A binder for this site on the WbqC-like protein from Flammeovirgaceae faced a problem of mixed chemistry. The surface offered tyrosine rings and aliphatic side chains to pack against, but set among them were lysines, an arginine and other polar groups that needed either water or a partner.

Target sequence: MKEAIIDLHYFPNIEYFSILSKLDVVYLEAKENFQKQTYRNRCYILTANKVERLSVPLLGANKGLPIQEMKIDARESWQKQHWRAIQSAYGRSAYFEYYADMIKEVLLGKEYTHLFELNYEILTFCLKILGVKCQIRLTEDFTPPQECDILDLRSAIHPKKEFGIINVQPYQQVFGEGFAPNLSILDLLFNEGPNASYILRMQESKFLS

Starting 68-residue minibinder: MTISYEDVRRAFDALGGISHLEILERNDGMEARFLDPADEDVLLVLRGSEAPLRAILAEAHRDWLKEN

In silico complex, binder last:
């Protein structure tokens, strides 16, 4: 049985889902403290001008609170702002018209008070669309990395790391002449549609080679 | 009628989504294959022009997702 533990991200990137596509069970780290400047509350999309960061605004982000206690700053119109950015970035992509309403519903159709709830709902929704069959479980206690008996991928996928766990294979993107790696899964979904599941499975993983 | 929509929907229903779909780009178009999870035998092959095939696949997938 292939299993791993990983931290939960906001609209996780292609590397994240490629890894999950190769697991039987993933344990989402639910007992850690929040870490700033990570994918826990930010994702990246490709716009006409640049790679743009979408950040979920949080109350008390400097305090290192338990991840399940992190509250979203509802005073900001972040849901509408993120949707407008997504629509602007991907509105001309080949598959936007087929998936946009479902993405809009998961992002705008519910009021989220906690970051973990938001990320969990987005993750389970994306797994369904992508055809990733991995079972999701939550950790019940915090296991330090030095005591972890399964593959520990917590903090392995990080905005400041030059290489992740896989070498992402290029696919067609709406903008740019080259290929921008490590973008949100939204980029793969809107550009490849039904082919996204195959692309994820074909990525070569360092831990499963 | 050149549309294989009902065949694609039956494939999605039988396979539980897009987990066993392969898409191959060819010089003269596009090929989509649905594979049997038990032995990877090809259950359905669609061939044709890229735009019509992408549209049928995406439309059927969207509709399948709404129902499941």
């Amino acid at each position: 049985m292939k299993e791993a533990i990983i931290d939960l991200h906001y609209f996780p990137n292609i590397e994240y889902f490629s890894i999950l596509s190769k697991l039987d069970v993933v344990y989402l780290e639910a007992k850690e403290n929040f870490q700033k400047q990570t994918y826990r509350n930010r994702c990246y999309i490709l716009t006409a001008n640049k790679v743009e960061r979408l950040s979920v605004p949080l109350l008390g982000a400097n305090k290192g609170l338990p991840i399940q206690e992190m509250k979203i700053d509802a005073r900001e119109s972040w849901q509408k702002q993120h949707w407008r950015a997504i629509q602007s970035a991907y509105g001309r992509s080949a598959y936007f018209e087929y998936y946009a309403d479902m993405i809009k519903e998961v992002l705008l159709g519910k009021e989220y008070t906690h970051l973990f709830e938001l990320n969990y709902e987005i993750l389970t929704f994306c797994l369904k669309i992508l055809g990733v069959k991995c079972q999701i479980r939550l950790t019940e206690d915090f296991t330090p990395p030095q005591e972890c008996d399964i593959l520990d991928l917590r903090s392995a996928i990080h905005p400041k790391k030059e290489f992740g766990i896989i070498n992402v294979q290029p696919y067609q993107q709406v903008f740019g002449e080259g290929f921008a790696p490590n973008l949100s899964i939204l980029d793969l979904l809107f550009n490849e549609g039904p082919n996204a599941s195959y692309i994820l499975r074909m990525q070569e993983s360092k831990f499963l080679s | 009628m050149t549309i294989s929509y009902e065949d694609v929907r039956r494939a999605f229903d039988a396979l539980g989504g897009i987990s066993h779909l392969e898409i191959l780009e060819r010089n003269d178009g596009m090929e989509a294959r649905f594979l049997d999870p038990a032995d990877e035998d090809v259950l359905l092959v669609l061939r044709g022009s890229e735009a019509p095939l992408r549209a049928i696949l995406a439309e059927a997938h969207r509709d399948w997702l709404k129902e499941n």

All structures and outcomes here came from computation, and no affinity was measured. Below, residues numbered up to 68 belong to the binder, and higher numbers to the target. The starting design, the initial running best, met the target through its second helix, its first strand and the loop preceding that strand.

The first candidate combined I23V, E59K and R62A. Strand residue Ile23 lay against Asn195, while in the second helix Glu59 grazed Tyr98 and Arg62 rested on it. Scoring placed the candidate about level with the running best, which was retained. Val23 still met Asn195, and both Lys59 and Ala62 touched Tyr98, suggesting that arginine was not essential there.

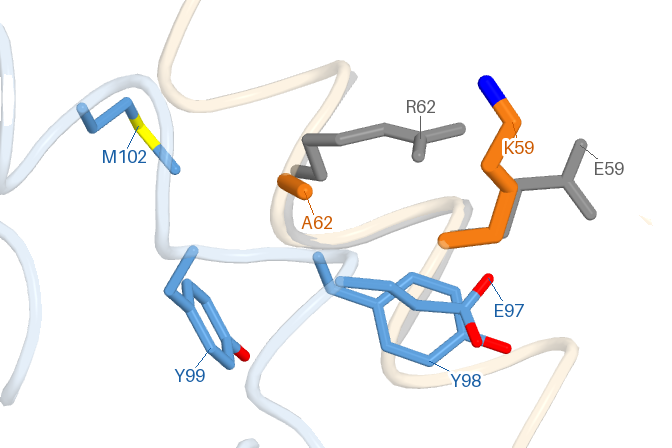
R62A and E59K near target Tyr98, Tyr99 and Met102, with old side chains gray, new ones orange and target residues blue. These views use one predicted model apiece and draw its polar contacts as dashes; the discussion ignores those that don't recur across predictions.

The next carried I18D, H20Y and A58W. In the loop, Ile18 contacted Leu130, Pro194 and Ser197, and His20 brushed Arg201; helical Ala58 sat against Tyr95, Tyr98 and Pro194. Next to the running best, this variant was predicted to bind far worse, and it was discarded. No reliable pose emerged. A carboxylate in a largely nonpolar spot, or an indole in space fitted to a methyl group, could have been responsible.

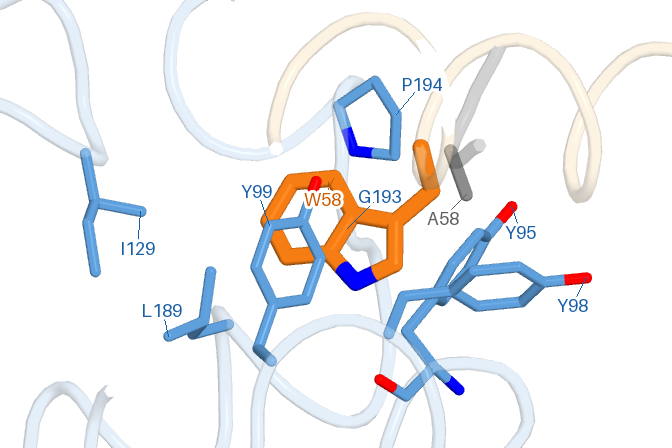
A58W laid onto the earlier pose, among target Tyr95, Tyr98, Tyr99 and Pro194.

L21V, R54K and L57E altered two leucines touching Pro194, one in the strand and one in the helix, and an arginine that lay against Tyr95 and hydrogen-bonded to it. Leu21 also bonded to Arg201 through its backbone. In the model, this form performed worse than the running best and was dropped. Its placement was uncertain, but reduced nonpolar cover for the proline ring was a plausible cause.

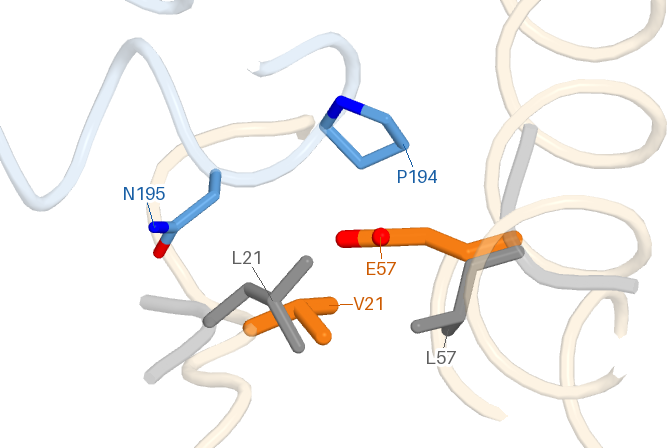
L21V and L57E laid onto the earlier pose, beside target Pro194 and Asn195.

I18M, L21F and R62E changed two neighbors of Pro194 and the arginine on Tyr98. After these substitutions, predicted affinity was far lower, and they were rejected. With no dependable pose, blame could not be assigned, although methionine and phenylalanine may have preserved hydrophobicity at the expense of fit.

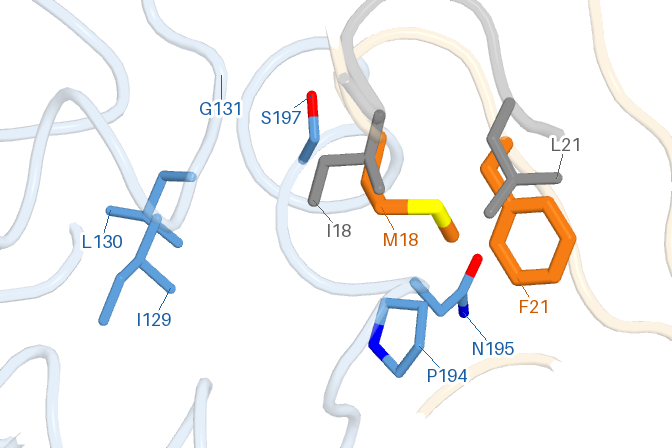
I18M and L21F near target Leu130, Pro194 and Ser197.

E22R alone replaced a strand glutamate lying against Tyr198. It strengthened the predicted interaction and gave a new running best. Arg22 kept the packing and added a hydrogen bond to Tyr198, while backbone hydrogen bonds appeared from Ile23 to Asn195 and from Leu65 to Lys128. The long arginine side chain probably suited tyrosine because it could both cover the ring and donate a hydrogen bond.

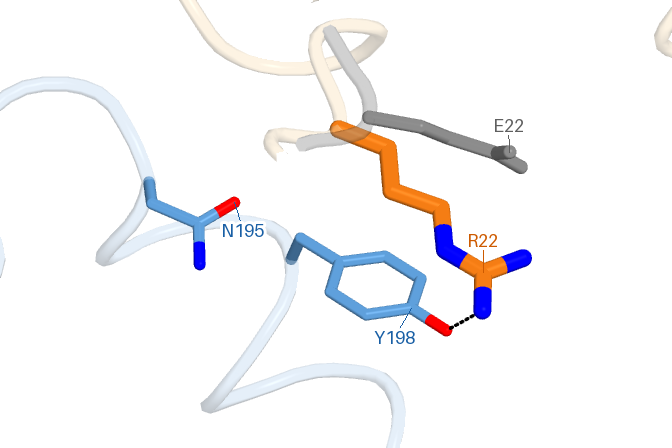
E22R beside target Tyr198 and Asn195.

L21V, R22E and M30F changed the leucine on Pro194, the new arginine on Tyr198, and a second-strand methionine with no lasting target contact. Scoring put this candidate below the running best, which stood. Val21 left Pro194 and only skimmed Tyr198 and Arg201, Glu22 lacked the hydrogen bond, Phe30 stayed clear of the target, and Ile18 lost Ser197. Undoing E22R likely explained at least part of the decline.

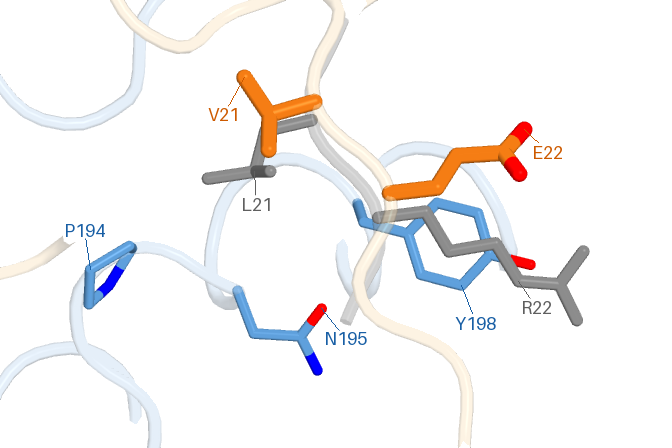
L21V and R22E near target Pro194, Asn195 and Tyr198.

G16D, I23M and L65H spanned the interface. Loop residue Gly16 made a backbone hydrogen bond to Lys133, Ile23 held Asn195, and helical Leu65 nestled among Tyr99, Met102, Lys128 and Ile129. Compared with the running best, the variant was expected to bind far worse and was set aside. It had no trustworthy pose. One suspect was the polar histidine in a mostly hydrophobic patch, though it was not tested alone.

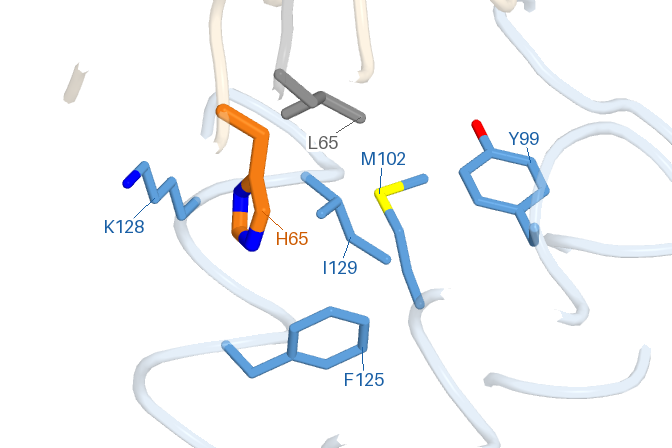
L65H among target Tyr99, Met102, Phe125, Lys128 and Ile129.

In S19L, L57N and E59D, the outgoing residues touched Gly131, Pro194 and Tyr98, respectively. This form fell short of the running best in the prediction and was not kept. Asn57 and Asp59 retained their positions' partners, but Leu19 made a backbone hydrogen bond to Ser197, and Ile18 lost Leu130 and Pro194. The larger residue at position 19 may have displaced the loop.

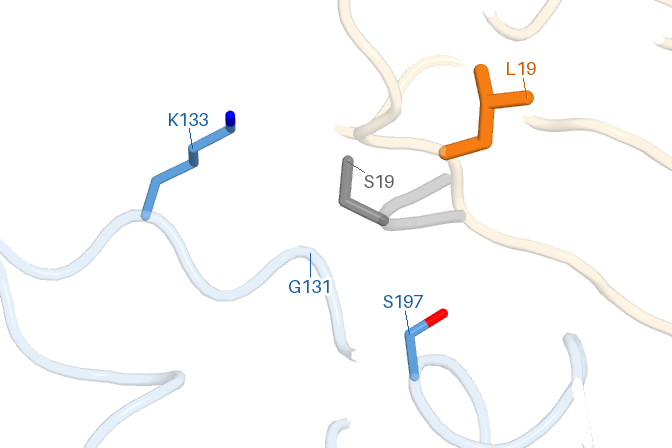
S19L near target Gly131, Lys133 and Ser197.

I3K, I23V and A55R followed. Ile3, in the first helix, had no regular target contact, Ile23 met Asn195 by packing and a backbone bond, and Ala55 only grazed Tyr98. Computed affinity rose, and all three were carried forward. Lys3 remained off the interface, Val23 kept both interactions, and Arg55 still only grazed the ring, so the contacts did not explain the gain.

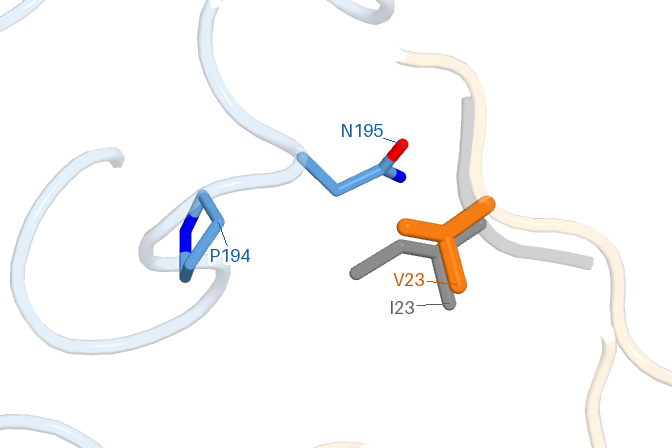
I23V beside target Asn195 and Pro194.

G16D, L24D and D39T paired a change at the glycine bonded to Lys133 with two at strand and loop positions lacking steady contacts. Together they strengthened the modelled interaction and entered the running best. Asp16 kept the backbone bond and added a salt bridge to Lys133, while Asp24 and Thr39 stayed out of contact. Charge pairing was the likeliest reason, although it was not isolated. The result also pointed to I23M or L65H as the liability in the earlier G16D candidate.

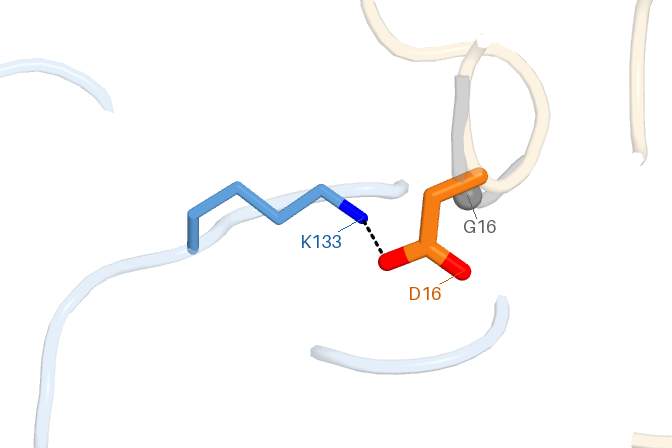
G16D beside target Lys133.

D16W, L21D and R22Y replaced the partners of Lys133, Pro194 and Tyr198. Scoring ranked the candidate far below the running best, and it was abandoned. The pose shifted: Trp16 lay on Gly131, Asp21 scarcely reached Tyr198, and Tyr22 had no stable contact. His61 gained Pro194, but Ile18 and Ser19 lost packing. Removing a salt bridge, a nonpolar contact and a hydrogen bond at once probably left this edge poorly anchored.

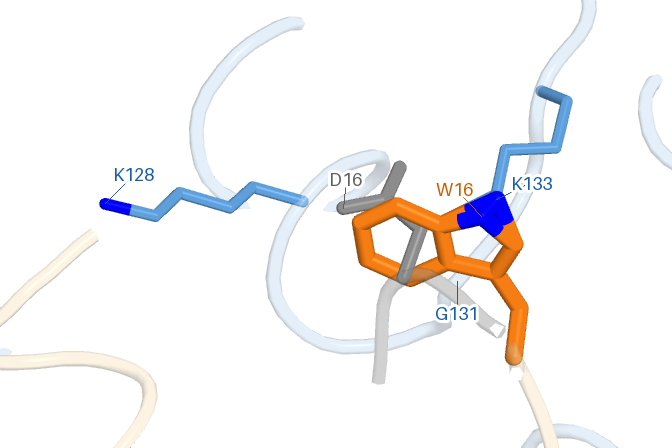
D16W near target Lys128, Gly131 and Lys133, with the old binder laid onto the new pose.

S19E alone changed a serine that touched Gly131 and bonded to Arg201 through its backbone. This variant was predicted to bind worse than the running best and was passed over. Glu19 kept the backbone bond and packed against Arg201, but formed no salt bridge. Leu21 lost its bond to Arg201 and Leu65 its contact with Tyr99, suggesting that in this loop the glutamate disturbed the fit without compensation.

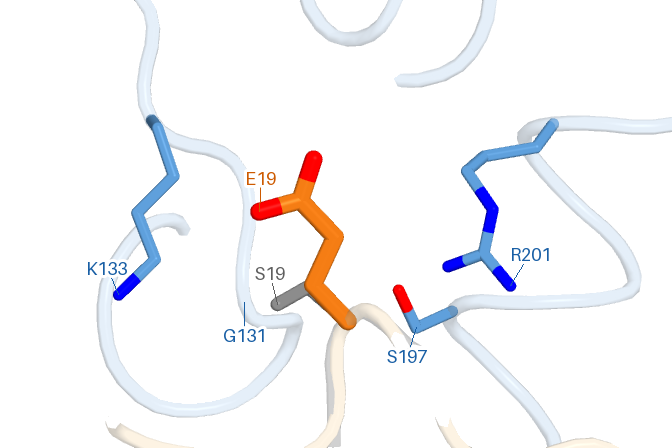
S19E near target Gly131, Lys133, Ser197 and Arg201.

I18P, S19E and R26I altered that serine, the isoleucine on Leu130, Pro194 and Ser197, and a loop arginine without steady contacts. The modelled form performed about on a par with the running best and did not replace it. Pro18 moved to Gly131, Glu19 formed a salt bridge with Lys133, and Ile26 stayed off the target. His61 gained Pro194 as Leu57 and Ala58 lost it, and Leu21 lost its bond to Arg201. Gains and losses apparently balanced.

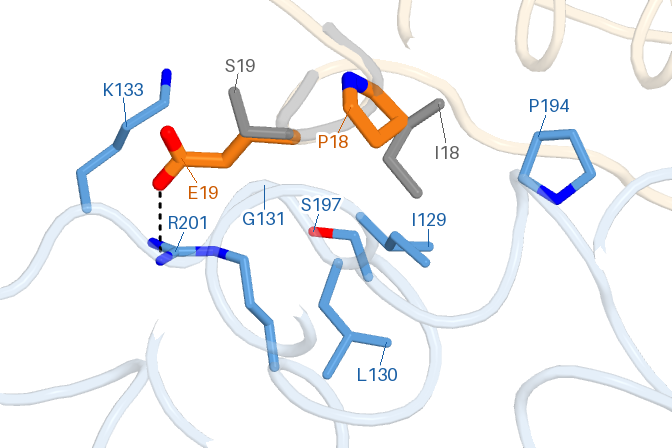
I18P and S19E near target Leu130, Gly131, Lys133, Pro194 and Arg201.

I18P, E59K and R62I combined the same change at Ile18 with substitutions for Glu59, on Tyr98, and Arg62, now on Tyr98 and Met102. Predicted affinity was higher, making this the running best. Pro18 touched Gly131, Lys59 stayed on Tyr98, and Ile62 spanned Tyr98, Tyr99 and Met102. Arg54, Arg55 and His61 gained packing on Ala94, Tyr98 and Pro194, respectively, while the Leu21–Arg201 and Arg54–Tyr95 hydrogen bonds and the Leu57–Pro194 contact disappeared. Because I18P and E59K had each appeared in level candidates, the nonpolar fit of Ile62 was an attractive explanation, though the combination may have mattered.

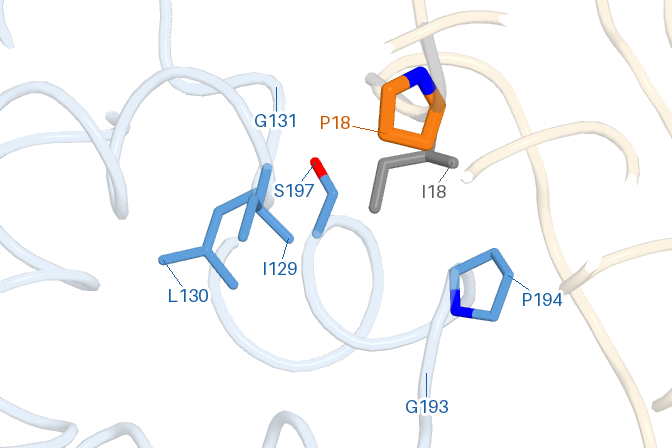
I18P near target Leu130, Gly131, Pro194 and Ser197.

S19E was then made alone in this background, where Ser19 still met Gly131 and Arg201. It left the predicted interaction essentially unchanged, and serine was retained. Glu19 packed on Arg201 and formed salt bridges with both it and Lys133. The cost of stripping water from these charges may have cancelled their attraction.

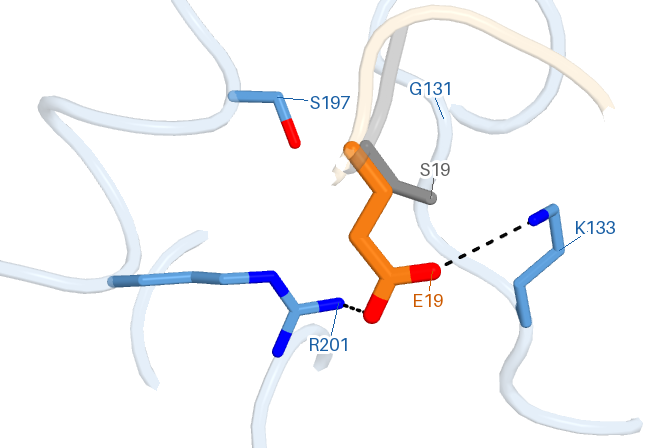
S19E among target Gly131, Lys133, Ser197 and Arg201.

The overall best therefore carried I3K, G16D, I18P, E22R, I23V, L24D, D39T, A55R, E59K and R62I. Its predicted binding was far better than that of the start, and its interface was modelled with confidence.

Final sequence: MTKSYEDVRRAFDALDGPSHLRVDERNDGMEARFLDPATEDVLLVLRGSEAPLRRILAKAHIDWLKEN

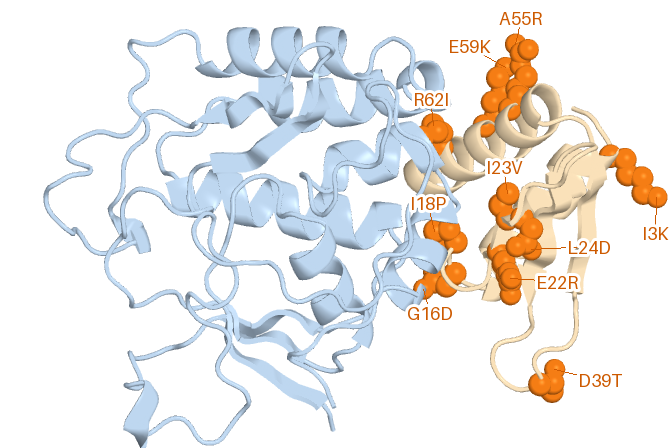
The final complex, with the target pale blue, the binder pale orange and side chains that differ from the start as orange spheres.

The predictions favored a helix presenting small Ala58 to Tyr95 and Tyr98, aliphatic Ile62 and Leu65 to the patch around Met102, and His61 as a hydrogen-bonding partner for Tyr99 and the Ile129 backbone. Along the loop and strand, they favored aspartate at 16 for Lys133, compact proline and serine at 18 and 19, leucine at 21 for Pro194, and valine or isoleucine at 23 beside Asn195. Arginine at 22, facing Tyr198, was the one gain demonstrated in isolation. The changes to avoid, judged mostly from combinations, were bulk at 58, polar residues at 57 or 65, and replacement of Leu21. Glutamate at 19 brought no predicted benefit even when it formed salt bridges, and the possible repulsion between binder Glu25 and target Glu192 remained untested.